User: The target is an S23 ribosomal protein from Bacillota: MAQNDYSIKDFKTLIVWQKARELTQDIYKVSANFPQFETYAAKSQIIRAIASIGANIAEGNGQLYKKKQINFFNNALGSASETRHWLVIAADNGYISEEDYTVLEQKTIEIIKMLIGCIRKLQEQAEDEEIA

The starting nanobody, numbered sequentially along its chain, is: QVQLVESGGGLVQAGGSLRLSCAASGFTISDLYMHWYRQAPGKEREWVAAINTDIGTTHYADSVKGRFTISRDNAKNTVYLQMNSLKPEDTAVYYCNVLLLGEDFSLDRYWGQGTQVTVSA

The two are predicted to dock like this:
């Protein structure tokens, strides 16, 4: 087995992680304007969901096995989907403007597209390893 | 390369209508948000409308709700802004805008050159 088969690159170099970090900062900023009765409700939920995207990417990137990497990247994908839900709730209740909603939604969709691409690439690599 | 080209602006009397077009090239408009902004003389650029080009969901600034309709034609890679019941305060340069993932995975905002809309009293 080649030594390079176990190389784990720094997750901070992953574009999808960098964009998740940026979106997390954006959501922290808009969530500051949520009313106080939401502190332990919608605010805590959207922050948990968005923070989980980057966390799952980093954890998946730290795995040696492609199937494990795929599992964590799929968890990140689920967290991105949940983030979209909470953005709808925030917009419906007027906590964020319609303009902010469309921008944040688009950024979340782009992260989802990146995660799907990462998962497909890892699936191809896992299939190659099974053949070998 | 990403390009957005607006057209359809012009001079119209108050109460009139115009239809703006935004032709996109260098990317496919499906599965993303497309936006219209406007900038009146001496004012900051303001957001006007957006459409999710996949599911067709639309969003509008309060100042234009009920008067403007954003739409898309994905086959023509084009977004439209139907402006009805125009008022002098709608006078502005109208810009098309998108936030895209570039080839280097940058999330970048792209603007067109704008099209002038002038509404006379």
């Amino acid at each position: 087995m080649a030594q390079n088969d176990y190389s784990i690159k720094d997750f901070k170099t992953l574009i999808v992680w960098q964009k998740a970090r940026e979106l997390t900062q954006d959501i922290y900023k808009v969530s500051a304007n949520f009313p106080q009765f939401e502190t332990y409700a919608a605010k805590s939920q959207i922050i948990r969901a968005i923070a989980s995207i980057g966390a799952n990417i980093a954890e998946g990137n730290g795995q040696l096995y492609k199937k494990k990497q795929i599992n964590f990247f799929n968890n990140a994908l689920g967290s991105a989907s949940e983030t979209r839900h909470w953005l709808v709730i925030a917009a419906d209740n007027g906590y964020i403007s319609e303009e902010d909603y469309t921008v944040l939604e688009q950024k979340t969709i782009e992260i989802i597209k990146m995660l799907i691409g990462c998962i497909r690439k890892l699936q191809e690599q896992a299939e190659d390893e099974e053949i070998a | 390369q990403v390009q957005l080209v607006e057209s359809g602006g012009g001079l119209v009397q108050a109460g009139g209508s115009l239809r703006l077009s935004c032709a996109a090239s260098g990317f496919t408009i499906s599965d993303l948000y497309m936006h219209w902004y406007r900038q009146a003389p001496g004012k900051e650029r303001e957001w006007v409308a957006a459409i999710n080009t996949d599911i067709g969901t639309t969003h509008y600034a309060d100042s234009v709700k009920g008067r403007f309709t954003i739409s898309r034609d994905n086959a023509k890679n084009t977004v439209y802004l139907q402006m009805n019941s125009l008022k002098p305060e709608d006078t502005a340069v109208y810009y098309c805008n998108v936030l895209l993932l570039g080839e280097d995975f940058s999330l970048d905002r792209y603007w067109g050159q704008g099209t002038q809309v002038t509404v006379s009293a």

Where do they meet?

Reply: On a helical surface of the target. The nanobody's Tyr33, in CDR1, lies against target Thr102, Glu105 and Gln106. Framework Tyr37 and Trp47, with CDR2 His59, cover the area around target Glu98 and Glu99, while CDR3 reaches target Ile15, Lys19, Lys107, Glu110 and Met114. All structures and binding effects here come from a prediction model, not from experiments.

User: What happens with Asp31 to Lys, His35 to Ile and Asp104 to Glu in the nanobody?

Reply: Asp31 and His35, in CDR1, graze target Lys113 and Thr102/Val103 respectively, and CDR3 Asp104 grazes target Ile15. The candidate is a much poorer predicted binder, with no reliable placement. Lys31 might repel target Lys113, but the three effects cannot be separated.

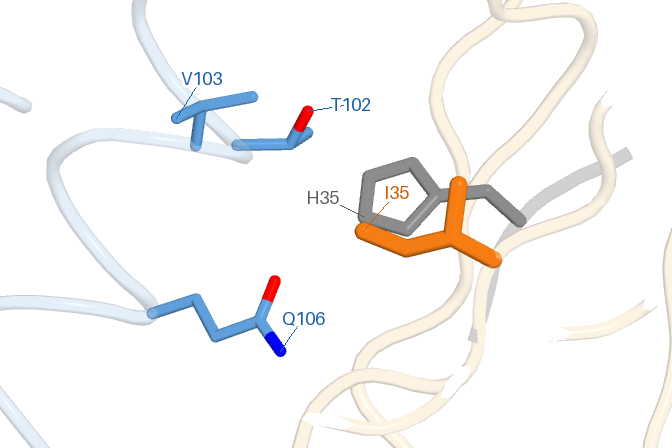
His35 to Ile near target Thr102, Val103 and Gln106, with the old side chain gray, the new one orange and target residues blue. Dashes in these pictures mark polar contacts in a single prediction; only those that persist from model to model count as bonds in the text.

User: And Thr53 to Val with Leu101 to Met?

Reply: Thr53, in CDR2, has no stable contact, while CDR3 Leu101 rests on target Met114. This is a much better predicted binder and becomes the best design so far. Val53 makes no lasting contact either, and Met101 keeps target Met114. Tyr37 now packs against target Glu99, and Phe105 gains a backbone hydrogen bond to target Lys19. Flexible methionine may help CDR3 settle, though Val53 could contribute indirectly.

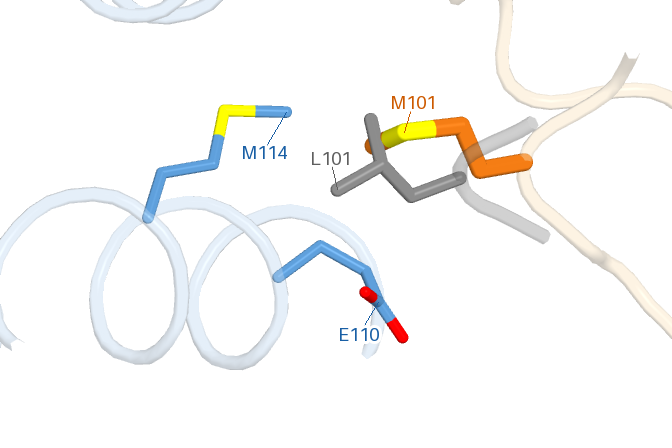
Leu101 to Met beside target Glu110 and Met114.

User: What about Ile29 to Ser, Leu32 to Tyr and Met101 to Leu?

Reply: In CDR1, Ile29 has no steady partner and Leu32 brushes target Gln106 and Glu110. Met101 lies on target Met114. The result is a poorer predicted binder, so it is dropped. Ser29 hydrogen-bonds to target Lys113, Asp31 meets target Ile109, Tyr32 brushes target Gln106, and Leu101 retains target Met114. Losing methionine may outweigh the added contacts.

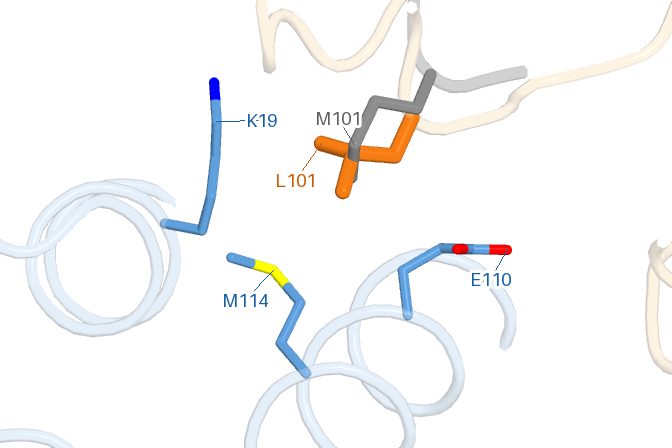
Met101 to Leu with target Lys19, Glu110 and Met114.

User: How do Ser30 to Asp, Leu32 to Asn and Met101 to Phe fare?

Reply: Ser30, in CDR1, lacks a regular contact, Leu32 skims target Gln106 and Glu110, and Met101 touches target Met114. Together the edits give a much poorer predicted binder with an uncertain position. A rigid ring may fit badly at 101, or the CDR1 edits may disturb their loop.

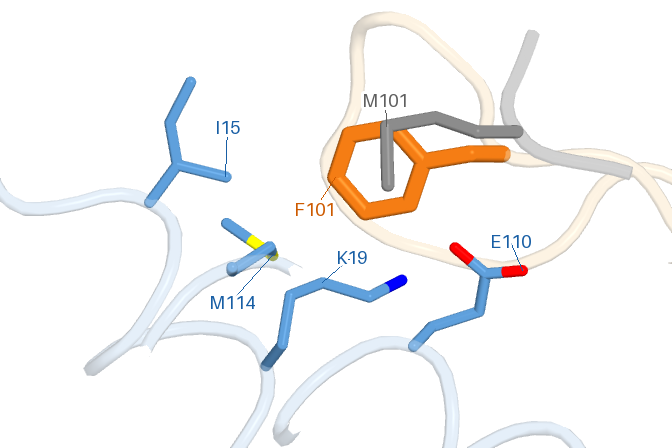
Met101 to Phe among target Ile15, Lys19, Glu110 and Met114.

User: Suppose Leu32 to Asn comes with Val53 to Thr and Met101 to Leu.

Reply: Of these, only Met101 has a firm contact, with target Met114. The candidate is a far poorer predicted binder. Asn32 grazes target Gln106, Thr53 has no steady partner, and Leu101 lies against target Glu110 and Met114. Two edits undo the earlier improvement, which probably explains at least part of the loss.

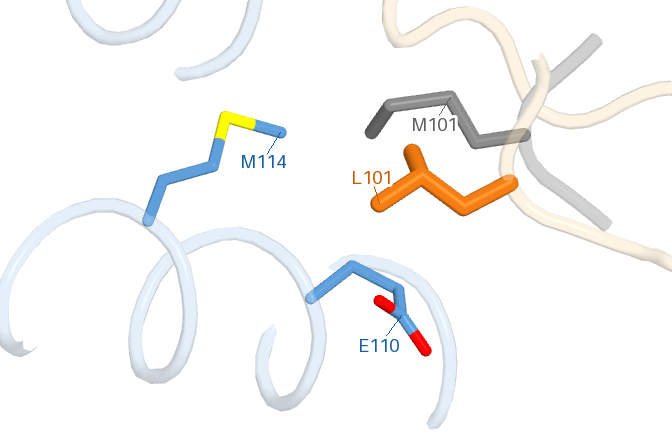
Met101 to Leu next to target Glu110 and Met114.

User: What of Leu32 to Glu, Tyr33 to Arg and Phe105 to Gly?

Reply: Leu32 is peripheral, but Tyr33 packs against target Thr102, Glu105 and Gln106 and hydrogen-bonds to the latter two. Phe105 covers target Ile15 and bonds through the backbone to target Lys19. A much poorer predicted binder results, without a dependable pose. Removing two aromatic rings likely strips away important packing.

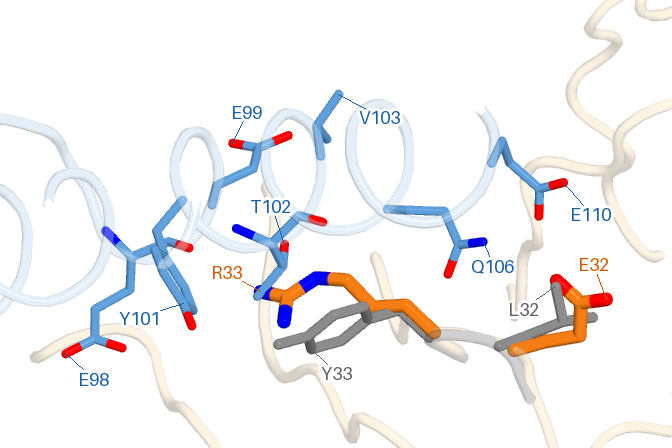
Tyr33 to Arg and Leu32 to Glu, overlaid on the earlier pose near target Thr102, Gln106 and Glu110.

User: And Asp31 to Asn with Thr57 to Ser?

Reply: Asp31 lightly touches target Gln106 and Lys113, and CDR2 Thr57 has no stable contact. The pair makes a much poorer predicted binder. Asn31 gains a backbone hydrogen bond to target Lys113 and Ser57 stays unengaged, but Tyr33 loses its bond to target Glu105. Removing the negative charge near the lysine may shift CDR1 in this design.

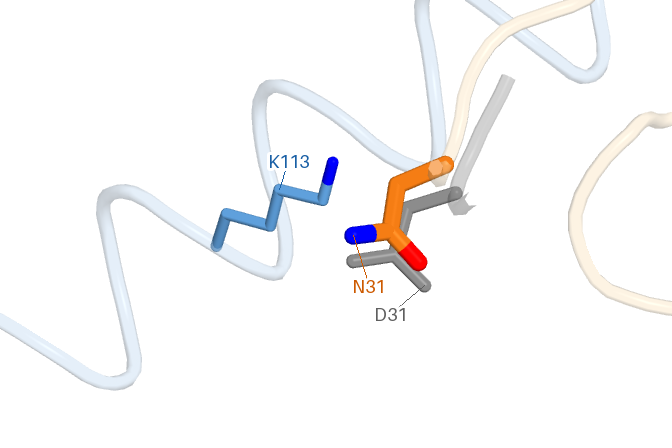
Asp31 to Asn beside target Lys113.

User: How about Leu32 to Thr, Ala50 to Ser and Ser106 to Val?

Reply: Leu32 brushes target Gln106 and Glu110, CDR2 Ala50 sits on target Thr102, and CDR3 Ser106 skims target Lys19. This too is a far poorer predicted binder, and its placement is unclear. A hydroxyl at 50 might be awkward to bury, though any of the edits could be responsible.

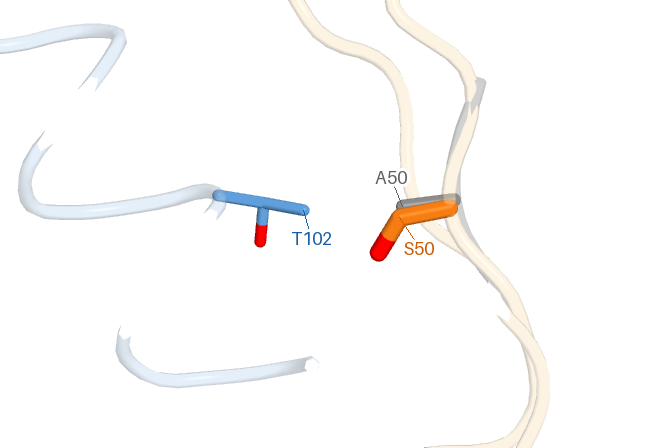
Ala50 to Ser, superimposed on the earlier pose by target Thr102.

User: What if Asp31 to Asn is paired with Asp108 to Glu?

Reply: Asp31 grazes target Gln106 and Lys113, while CDR3 Asp108 has no lasting partner. The outcome is a much poorer predicted binder. Asn31 packs against target Ile109 and Glu108 stays unengaged. Hydrogen bonds from Tyr33 to target Glu105 and from Phe105 to target Lys19 disappear, suggesting a looser fit for both loops.

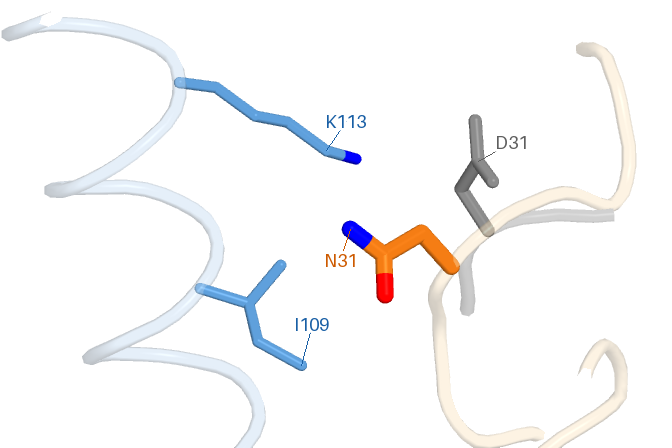
Asp31 to Asn near target Ile109 and Lys113.

User: And Asp31 to Asn alone?

Reply: Asp31 has only those faint contacts with target Gln106 and Lys113, yet the candidate is a much poorer predicted binder, with no trustworthy pose. This edit is therefore enough to harm the present design. Attraction to the lysine, or an influence on loop shape, may matter more than the contacts suggest.

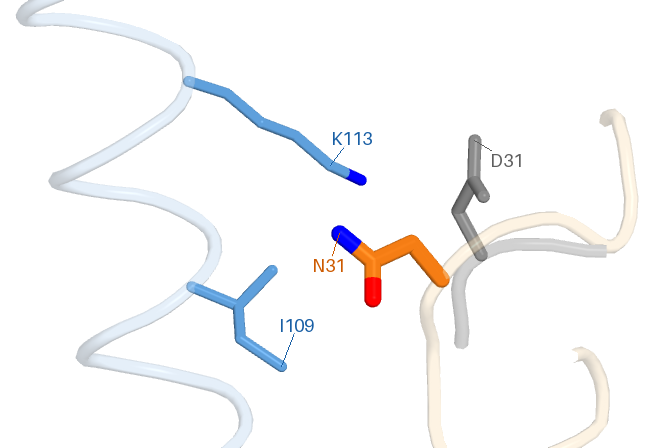
Asp31 to Asn with target Ile109 and Lys113.

User: What does Asp31 to Asn do alongside Leu32 to Arg?

Reply: Both old residues brush target Gln106, with Asp31 also near target Lys113 and Leu32 near target Glu110. Again it is a far poorer predicted binder, lacking a settled position. Arginine could in principle pair with the glutamate, but it does not rescue Asn31.

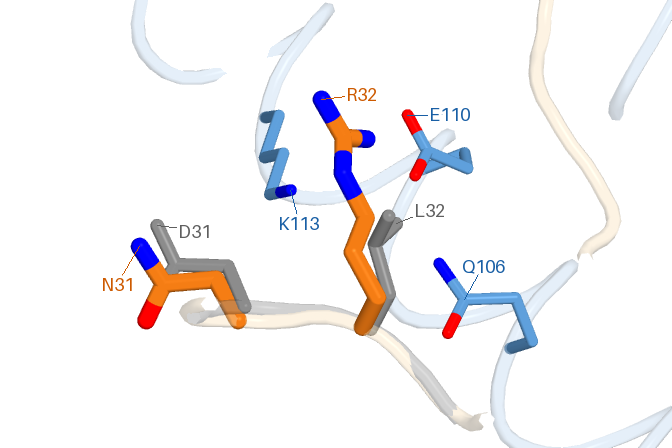
Asp31 to Asn and Leu32 to Arg, placed on the earlier pose near target Gln106, Glu110 and Lys113.

User: How do Ala50 to Thr and Arg109 to Tyr compare?

Reply: Ala50 rests on target Thr102, and CDR3 Arg109 skims target Glu99 and Val103. They yield a much poorer predicted binder that cannot be placed reliably. Threonine may crowd its neighbor, and tyrosine gives up a positive charge near an acidic patch.

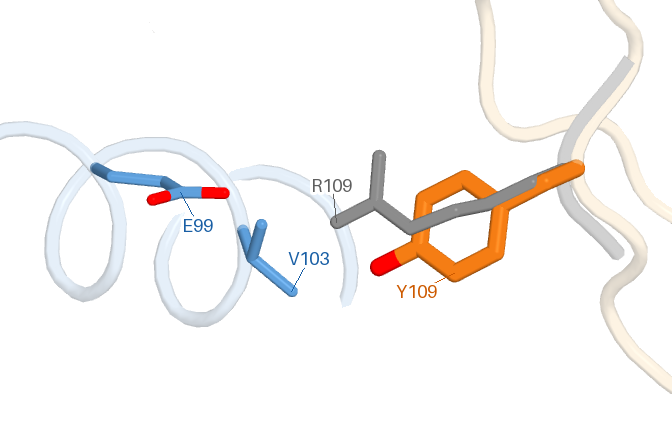
Arg109 to Tyr, overlaid on the earlier pose beside target Glu99 and Val103.

User: What about Leu32 to Phe, Phe105 to Trp and Arg109 to Asn?

Reply: Phe105 contacts target Ile15 and Lys19, while Leu32 and Arg109 touch the target only lightly. The combination is a much poorer predicted binder, with an unresolved pose. Tryptophan may be too bulky, although losing Arg109's charge or enlarging residue 32 could also matter.

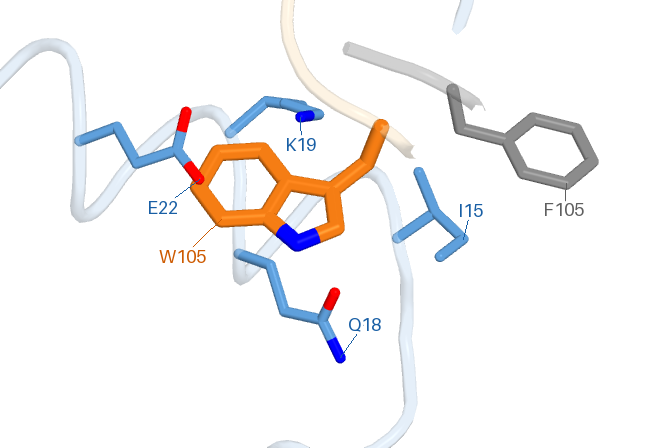
Phe105 to Trp, set on the earlier pose among target Ile15, Gln18, Lys19 and Glu22.

User: And Tyr33 to Met?

Reply: Tyr33 spans target Thr102, Glu105 and Gln106. Replacing it gives a far poorer predicted binder with no convincing placement. Methionine has neither the flat ring nor the hydroxyl that can bond to target Glu105, so both packing and polar pairing probably suffer.

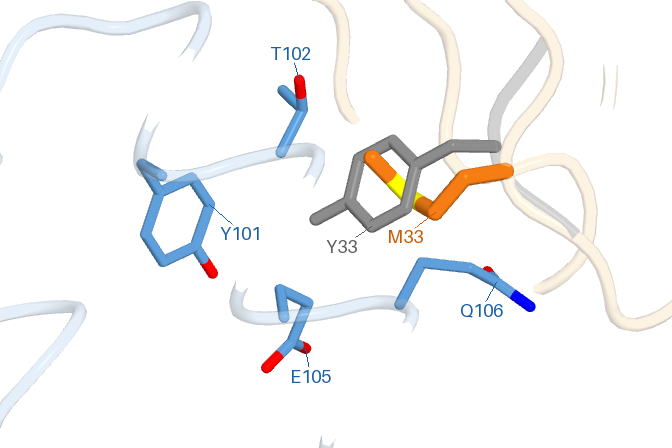
Tyr33 to Met near target Tyr101, Thr102, Glu105 and Gln106.

User: What does Ile29 to Ser do by itself?

Reply: Ile29 has no steady target contact. The candidate is a better predicted binder and takes over as the best design so far. Ser29 has no steady contact either, but Ser30 and Leu99 gain backbone hydrogen bonds to target Lys113 and Gln106 respectively, and Asp31 meets target Ile109. Tyr33 stops packing against target Gln106, and Ala50 leaves target Thr102. The smaller residue may let CDR1 rearrange. The earlier loss with Ser29 thus seems tied to the accompanying Tyr32 or Leu101.

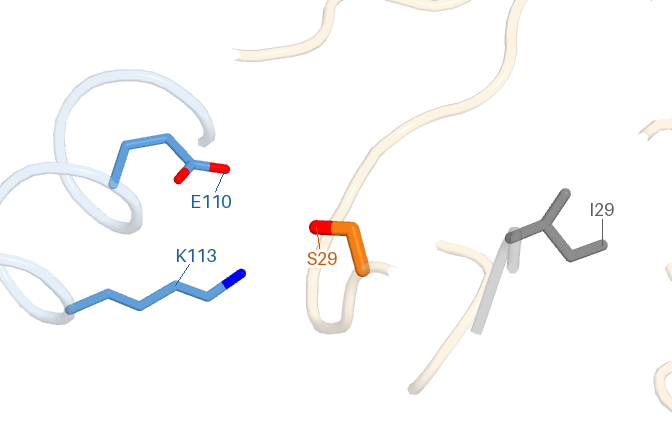
Ile29 to Ser near target Glu110 and Lys113, with the old binder laid onto the new pose.

User: What about Asp31 to Asn, Leu32 to Tyr and Thr57 to Ser?

Reply: Asp31 now lies on target Ile109, Leu32 grazes target Gln106, and Thr57 has no stable partner. This is a better predicted binder, and all three edits are kept. The new residues keep the same contact pattern, and Leu107 gains packing against target Glu110, which only partly explains the result. Asn31 with Ser57 fares badly earlier, so Ser29, Tyr32 or both apparently change what the loop accepts.

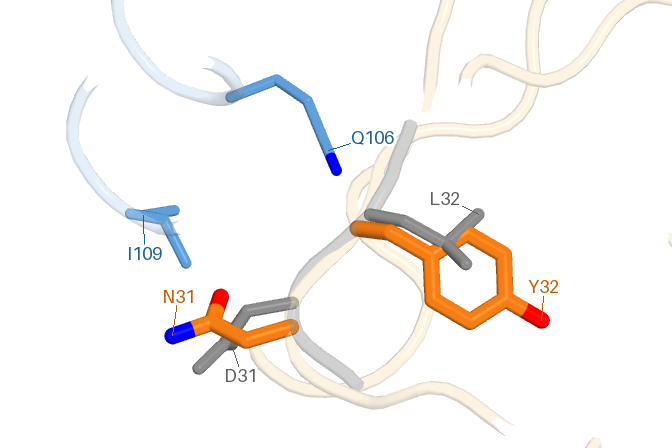
Asp31 to Asn and Leu32 to Tyr beside target Gln106 and Ile109.

User: Which design comes out best?

Reply: That last candidate, a much better predicted binder than the start, with a confidently modelled interface. It carries Ser29, Asn31, Tyr32, Val53, Ser57 and Met101: QVQLVESGGGLVQAGGSLRLSCAASGFTSSNYYMHWYRQAPGKEREWVAAINVDIGSTHYADSVKGRFTISRDNAKNTVYLQMNSLKPEDTAVYYCNVLLMGEDFSLDRYWGQGTQVTVSA

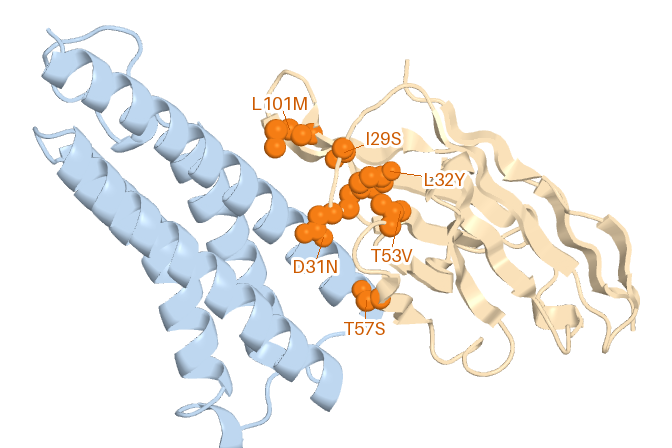
The whole final complex, with the target pale blue, the binder pale orange and side chains that differ from the start as orange spheres.

User: What does this target want from a binder?

Reply: The predictions favor aromatic side chains that combine packing with hydrogen bonding: Tyr33 at target Thr102 and Glu105, Tyr37 at target Glu99, and His59 at target Glu98, with Trp47 packing alongside. Only Tyr33 among these is tested by an edit.

In CDR3 they favor hydrophobic residues: Met101 on target Glu110 and Met114, Phe105 on target Ile15 and Met114, Leu99 on target Val103, and Leu107 along target Gln106, Lys107 and Glu110. In CDR1, a small serine at 29 appears to help Ser30 reach target Lys113 and residue 31 reach target Ile109.

The predictions argue against replacing Tyr33, or introducing Asn31 while Ile29 and Leu32 remain. Changes to Ala50, Phe105 and Arg109, and moves away from Met101, also look unfavorable, though they appear only in combination with other edits.